Student: Here is an 87-residue minibinder and its target, an ABC transporter ATPase from the Bacteroidota/Chlorobiota group, possibly just one domain of it.

Target: MTLFTELPDEARLWIFAADRPLSDAESQTLLETLAPFLNEWTAHGLPVRGQAAVLHHRFLLLAGYVPGGEISGCSIDAATRAVNAAARKLGISWVSPLVIFYRDAEGTVQHATRGQFRRLIAEGKVTAETPVFDLSLTTVGALRSGAFEKPAGRSWHARVFALAPQT

Starting binder: MLFYFDFPPSPRPSRRVRREARESARLIDAASRAGARQEGLQQIVNQLDPAVRQEVLVRLARRRLRHPSRLSRSERRAFRRVLRRAR

Predicted starting complex, target first:
Amino acid sequence: MTLFTELPDEARLWIFAADRPLSDAESQTLLETLAPFLNEWTAHGLPVRGQAAVLHHRFLLLAGYVPGGEISGCSIDAATRAVNAAARKLGISWVSPLVIFYRDAEGTVQHATRGQFRRLIAEGKVTAETPVFDLSLTTVGALRSGAFEKPAGRSWHARVFALAPQT
Amino acid sequence: MLFYFDFPPSPRPSRRVRREARESARLIDAASRAGARQEGLQQIVNQLDPAVRQEVLVRLARRRLRHPSRLSRSERRAFRRVLRRAR
């Protein structure tokens, strides 16, 4: 499945991660609540071609593109405010994007603080083969290339947490 | 892109906010050295709670300004602006 098919690879991407799984109904309502903002979204007075999607029942993906231009810091702030307001109306909380999102042994998306993640590694519950999510992605092209979810050993997490590629 | 985003100043941080900001700045700095995308790390910082964000930006600015020769002129200006606004 390819998201944001109407946007070019250089379109900007922002990722907001929920503290719990979202139902299909919650995801639909979240996207419907954001639609008015996306229709009026501007950067430096220019319309932003904006789209949103929910991935893995957990991540709100916001994509934006200005043909021939750039998305400003003020435009990013406006989008963040709209996302936060929509989440508040639905009782959804965003987790800091600095927590680590990964799949546990059952394949369930979980999150952990840096300290919790170190403990999981020490207990053998997280290894270099554990899928992690890279919330630092900034483009739709990177998302399409599959860079969002990868084994921890092939992510920047490997060096941060001293996870060697498999032996 | 800069490790900087122009936000209004926040009140003095609590002990909890300072602790969270210290840990966050360490992770961002480690991720940056480990090859995480700079623009993506800036985007992550922009999404933090405003009080934590301000403390993270100050800590990152201080870390980067220890080696100003590794920074462009515009980066140095931006980081110095962060420190001035936090006063």

How does the binder sit?

Tutor: The structures and binding effects here are all computed estimates, which experiments would have to confirm. On the binder's first helix, Leu27, Ile28, Ala30, Ala31 and Ala34 cover a largely hydrophobic target patch formed by Leu98, Arg114, Trp156, Arg159 and Val160. On its second helix, Ile44 rests against target Pro97, Leu98 and Ser136, while Gln43 and Gln47 hydrogen-bond to the target strand running from Arg12 to Phe16.

Student: In the first step, does N46Q reduce the binder's affinity for the target?

Tutor: No, predicted affinity stays about the same. Neither Asn nor the longer Gln at this second-helix position makes steady contact with the target. Elsewhere, binder Phe7 leaves target Asp77 without evident cost. The starting design remains the current lead.

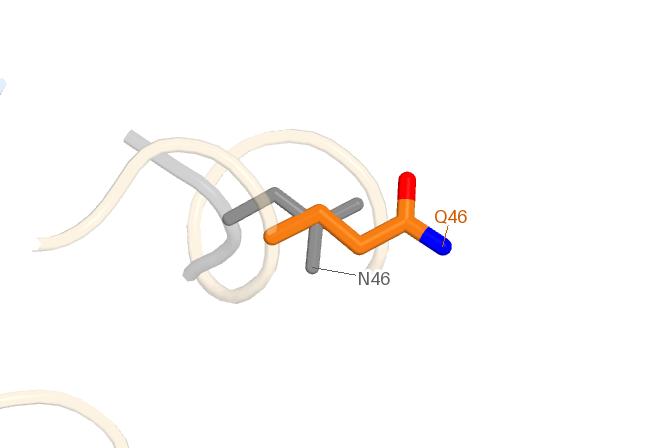
N46Q, with no target residue near enough to draw; close-ups show the old side chain in gray, the new in orange and target residues in blue. Here and below, any dashes link polar atoms that lie close in one sampled model; some don't hold up in repeat predictions, and the text doesn't count them.

Student: I'm deciding whether to order the E23A, A36D variant. Does it bind better or worse than the current lead?

Tutor: Worse; predicted binding drops. Position 23, in the first helix, only grazes target Arg114 as either Glu or Ala. In the following loop, Ala36 lies against target Trp156, and Asp loses that contact, though binder Leu27 and Arg37 now reach the ring. A carboxylate may suit that surface poorly, but removing a negative charge near Arg114 could also matter. Neither mutation is kept.

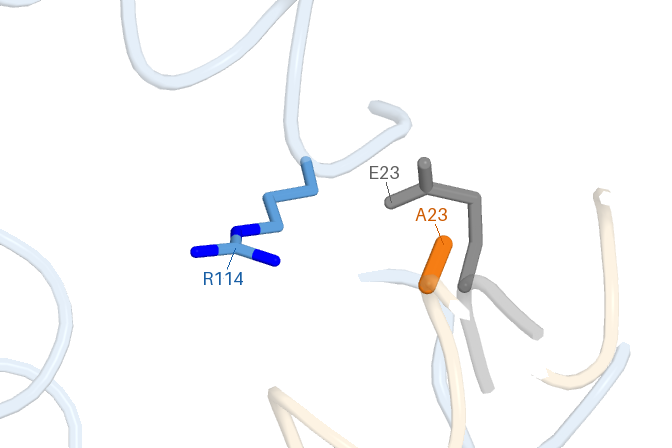
E23A beside target Arg114.

Student: Briefly: Q43Y with L48I, and binding?

Tutor: The pair impairs it in the prediction. Binder Gln43 hydrogen-bonds to target Arg12 and the backbone of Leu13. Tyr lies against target Trp14 and Phe16 but makes neither bond. In the loop after the second helix, Ile48 gains firmer contact with target Leu98 than Leu had. The lost hydrogen bonds are a plausible cause, though the mutations aren't separated. The lead stands.

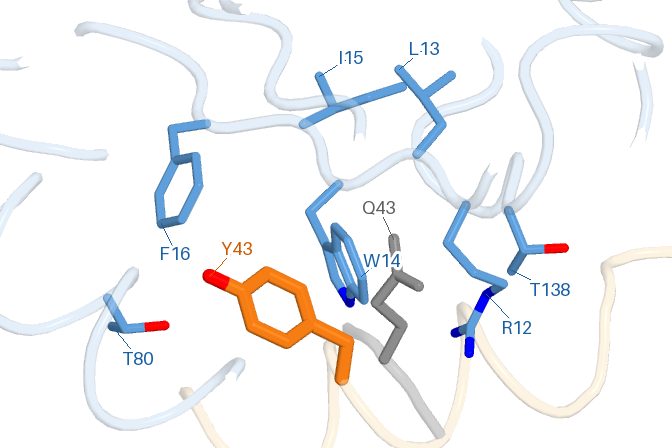
Q43Y among target Arg12, Leu13, Trp14, Phe16 and Thr138.

Student: Is the A36K, E39V variant a poorer binder than the current lead?

Tutor: Yes, it is predicted to be far poorer, and no reliable bound arrangement emerges. Lys replaces the small Ala next to target Trp156, and Val replaces a second-helix Glu that just brushes target Thr138. Lys might crowd the loop, and Val favors helices less than Glu, but there are no trustworthy new contacts to settle it. Both are dropped.

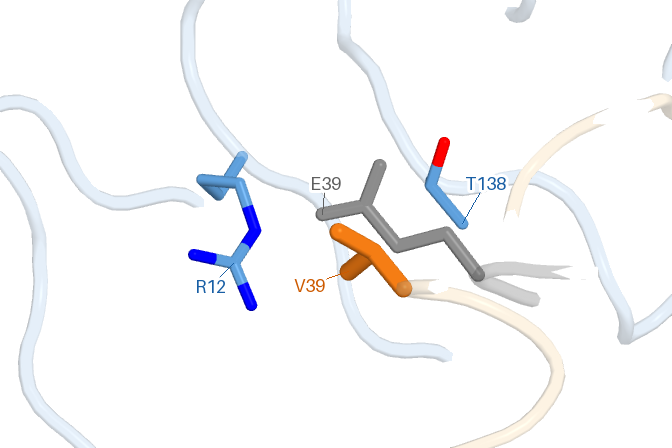
E39V near target Arg12 and Thr138.

Student: Is binding lost with L27F?

Tutor: No, the model shows a gain. Binder Leu27 touches target Leu98 and Arg114. Phe keeps those and extends to Ile100, Trp156, Val160 and Phe161. The broad aromatic ring appears to fill a hydrophobic pocket that Leu only partly occupies. Binder Phe7 loses its contact with target Asp77, but L27F gives the new lead.

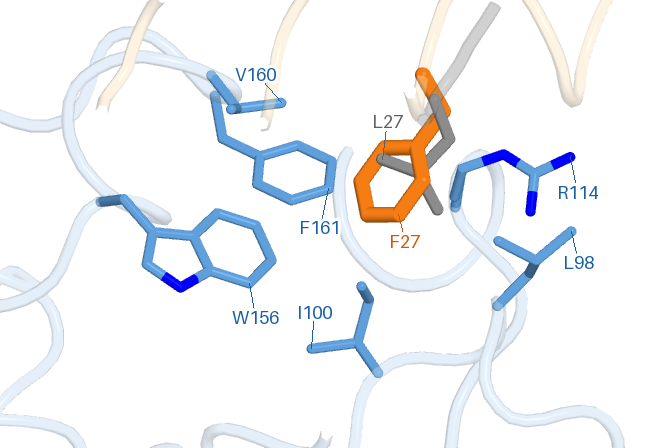
L27F amid target Leu98, Ile100, Arg114, Trp156, Val160 and Phe161.

Student: Does Q47V reduce affinity?

Tutor: Yes, it reduces the computed affinity. In this lead, binder Gln47 touches target Pro97, whereas Val touches Phe16. Binder Gln43 also loses a hydrogen bond to target Trp14, and binder Ala30 and Leu48 slip off Val160 and Leu98, despite new contacts near the binder's N-terminus. A short, branched side chain may seat the second helix less well. Gln47 stays.

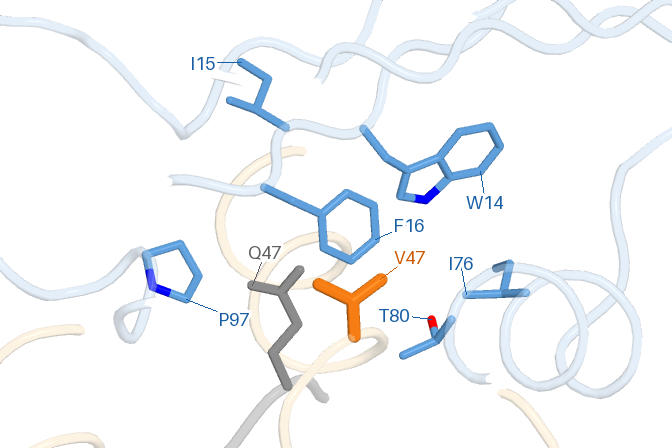
Q47V near target Trp14, Ile15, Phe16 and Pro97.

Student: Suppose I order I28A with L41F. Better or worse than the lead?

Tutor: Much worse, by the prediction. Shrinking binder Ile28 to Ala removes its contact with target Leu98. In the second helix, Leu41 hardly reaches target Ser136, while Phe meets Leu98, Ser136 and Trp156. Binder Ala34 also loses a backbone hydrogen bond to target Arg159. The missing Ile, an intrusive ring or both could be responsible, so added contact is no guarantee. Neither is kept.

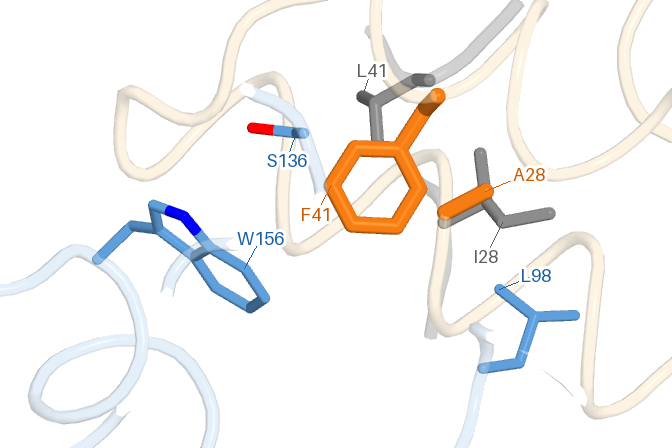
L41F and I28A with target Leu98, Ser136 and Trp156.

Student: And F27I, in brief?

Tutor: It sharply impairs modelled binding. Ile keeps target Leu98 and Arg114 but gives up Ile100, Trp156, Val160 and Phe161, and binder Ala34, Gln47 and Leu48 lose contacts too. Like Leu, it seems too short for the pocket, so hydrophobicity alone isn't enough. Phe27 stays.

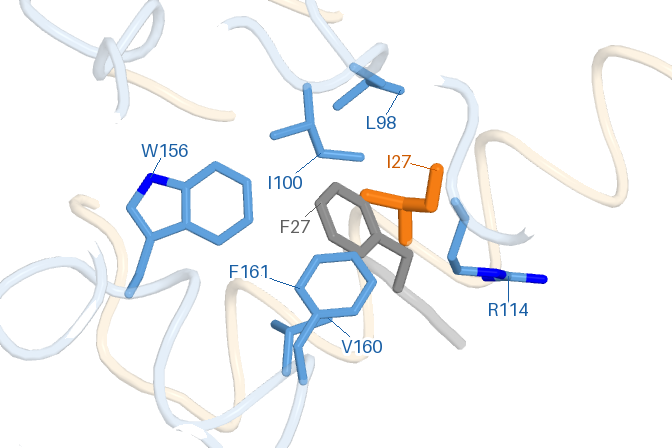
F27I amid target Leu98, Ile100, Arg114, Trp156, Val160 and Phe161.

Student: Is F27W with G35Y a poorer binder?

Tutor: Yes, it is expected to be much poorer, and the model cannot place it on the target with confidence. Trp may overfill the pocket that holds Phe27. Equally, binder Gly35 sits in a loop skimming target Trp156 and Arg159, where Tyr could clash or disfavor the turn. The cause is unresolved, and the lead is unchanged.

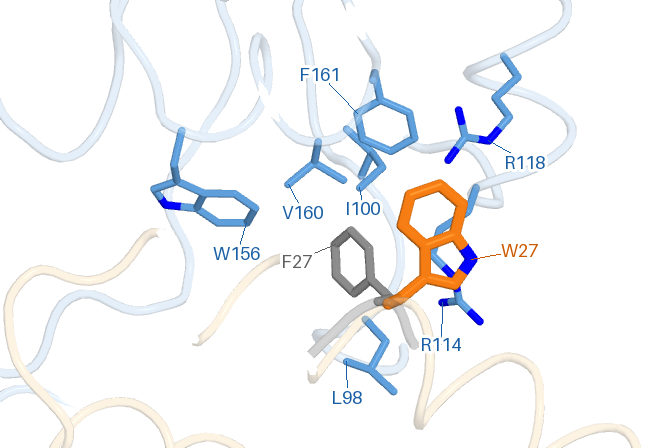
F27W laid onto the earlier design's pose, with target Leu98, Ile100, Arg114, Trp156, Val160 and Phe161.

Student: Is binding lost with A36L and Q43R?

Tutor: Yes, predicted binding declines steeply. Binder Leu36 keeps target Trp156 and adds Ser136, while binder Ile44 loses Ser136. Arg43 still lies against target Trp14 and Thr138, but Gln's hydrogen bonds to Arg12, Leu13 and Trp14 vanish, and its positive charge sits close to Arg12. Repulsion and lost bonds are a likely explanation, though Leu36 may contribute. Both are discarded.

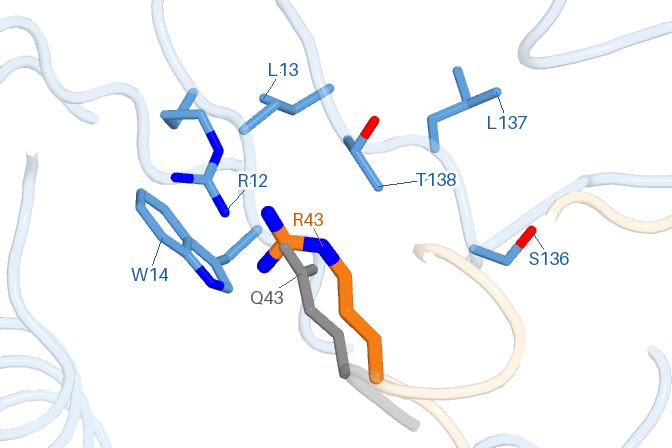
Q43R among target Arg12, Leu13, Trp14 and Thr138.

Student: Do I44L and N46Q together reduce affinity?

Tutor: No, they raise the predicted affinity. Binder Leu44 keeps Ile's contacts with target Pro97, Leu98 and Ser136 and adds Leu135. Binder Gln43 gains a hydrogen bond to the backbone of target Leu137, binder Leu48 takes over Pro97 from Gln47, and Arg53 in the third helix forms a salt bridge with target Asp77. Gln46 still makes no steady contact and was neutral alone earlier, so Leu44 is the likelier source, perhaps because branching farther from the backbone lets the helix settle. Both enter the new lead.

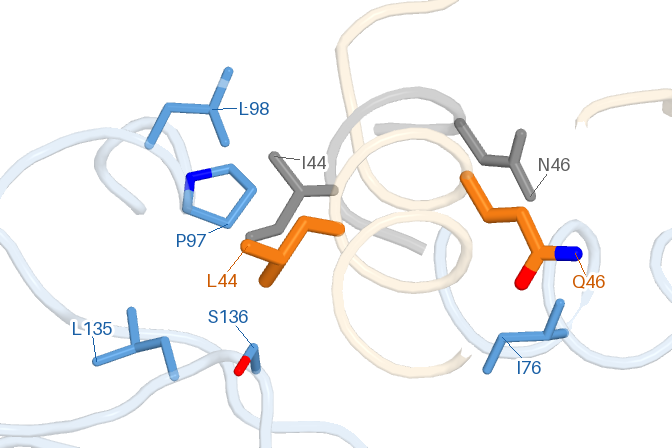
I44L and N46Q, with target Pro97, Leu98, Leu135 and Ser136.

Student: If I order Q47A with L48F, should I expect better or worse binding?

Tutor: Worse; computed binding falls a long way. Binder Gln47 now lies against target Trp14 and hydrogen-bonds to the backbone of Ile15, and Ala does neither. Binder Leu48 touches target Pro97 and Leu98, while Phe retains only Pro97. Either loss could loosen this end of the helix. Neither mutation is kept.

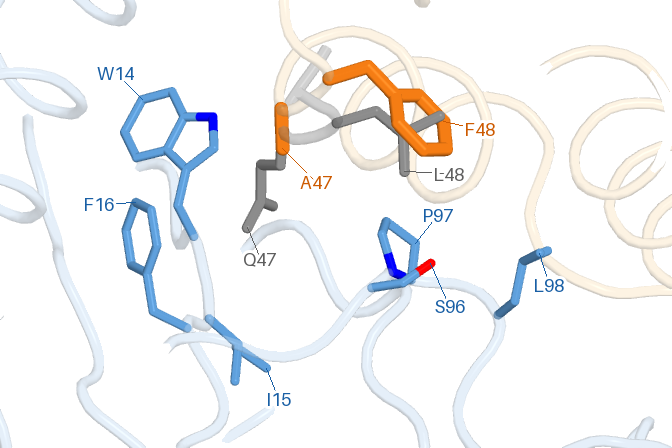
L48F and Q47A near target Trp14, Ile15, Pro97 and Leu98.

Student: What about A34W and binding?

Tutor: It impairs the predicted binding. Binder Ala34, late in the first helix, touches target Arg159 and hydrogen-bonds to it through its own backbone. Trp keeps the touch and adds Val160, but the hydrogen bond goes. Its bulk probably prevents the close approach that bond needs. Ala34 stays.

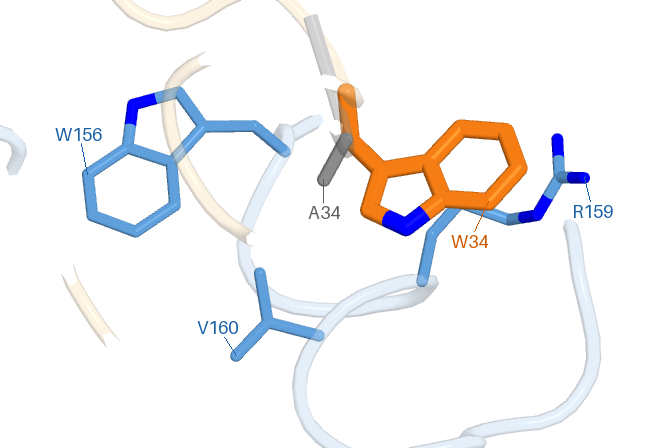
A34W beside target Trp156, Arg159 and Val160.

Student: Is L48F alone a poorer binder than the lead?

Tutor: Yes, it is modelled as poorer. Phe touches target Pro97 and Leu98 just as Leu does, but the Gln43 bond to target Leu137 and the Arg53 salt bridge with target Asp77 disappear, suggesting the ring shifts the binder. The drop is smaller than with Q47A included, which implies Gln47 contributes too. Leu48 stays.

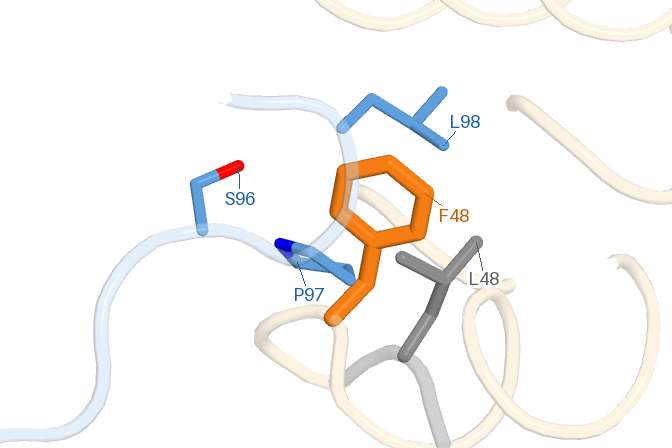
L48F beside target Ser96, Pro97 and Leu98.

Student: Is binding lost with L44F?

Tutor: Yes, it declines in the prediction. Phe meets the same target residues as Leu: Pro97, Leu98, Leu135 and Ser136. Yet binder Gln43 loses its bond to Leu137, Leu48 leaves Pro97, and the Arg53 salt bridge breaks. New contacts from binder Glu39 and Gln47 don't compensate. This site seems sized for Leu, which stays.

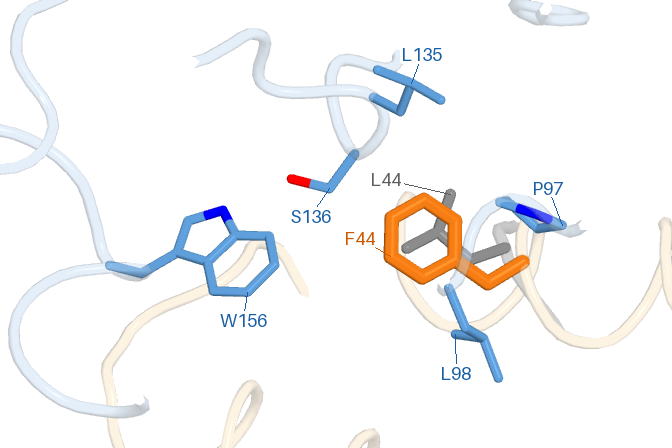
L44F among target Pro97, Leu98, Leu135, Ser136 and Trp156.

Student: Which design is best overall?

Tutor: The one carrying L27F, I44L and N46Q. It is predicted to bind far better than the start, with a confidently modelled interface.

Final binder: MLFYFDFPPSPRPSRRVRREARESARFIDAASRAGARQEGLQQLVQQLDPAVRQEVLVRLARRRLRHPSRLSRSERRAFRRVLRRAR

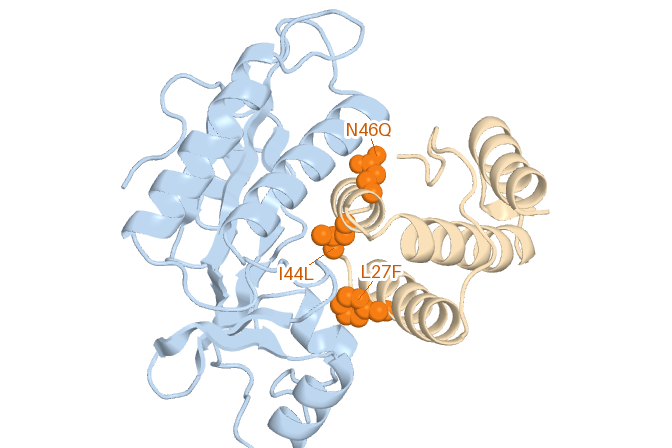
The whole final complex, with the target pale blue, the binder pale orange and the side chains that differ from the start as orange spheres.

Student: So what does this target want from a binder?

Tutor: The predictions favor Phe at binder position 27, filling the pocket of target Leu98, Ile100, Trp156, Val160 and Phe161. They favor Leu at 44 and 48 over the target's Pro97 and Leu98, with Ile28 alongside. Gln43 and Gln47 supply neutral hydrogen bonds to the strand around target Trp14, and small Ala residues at 34 and 36 lie close against target Arg159 and Trp156. Binder Glu20 and Arg53 add salt bridges to target Arg114 and Asp77, though neither is tested by mutation. Position 46 accepts Asn or Gln.

The predictions disfavor Leu or Ile at 27, Val at 47, and large rings at 34, 44 or 48. From paired mutations, and so less certainly, they also argue against replacing Gln43, especially with a positive charge beside target Arg12, and against charge or bulk at 35 and 36.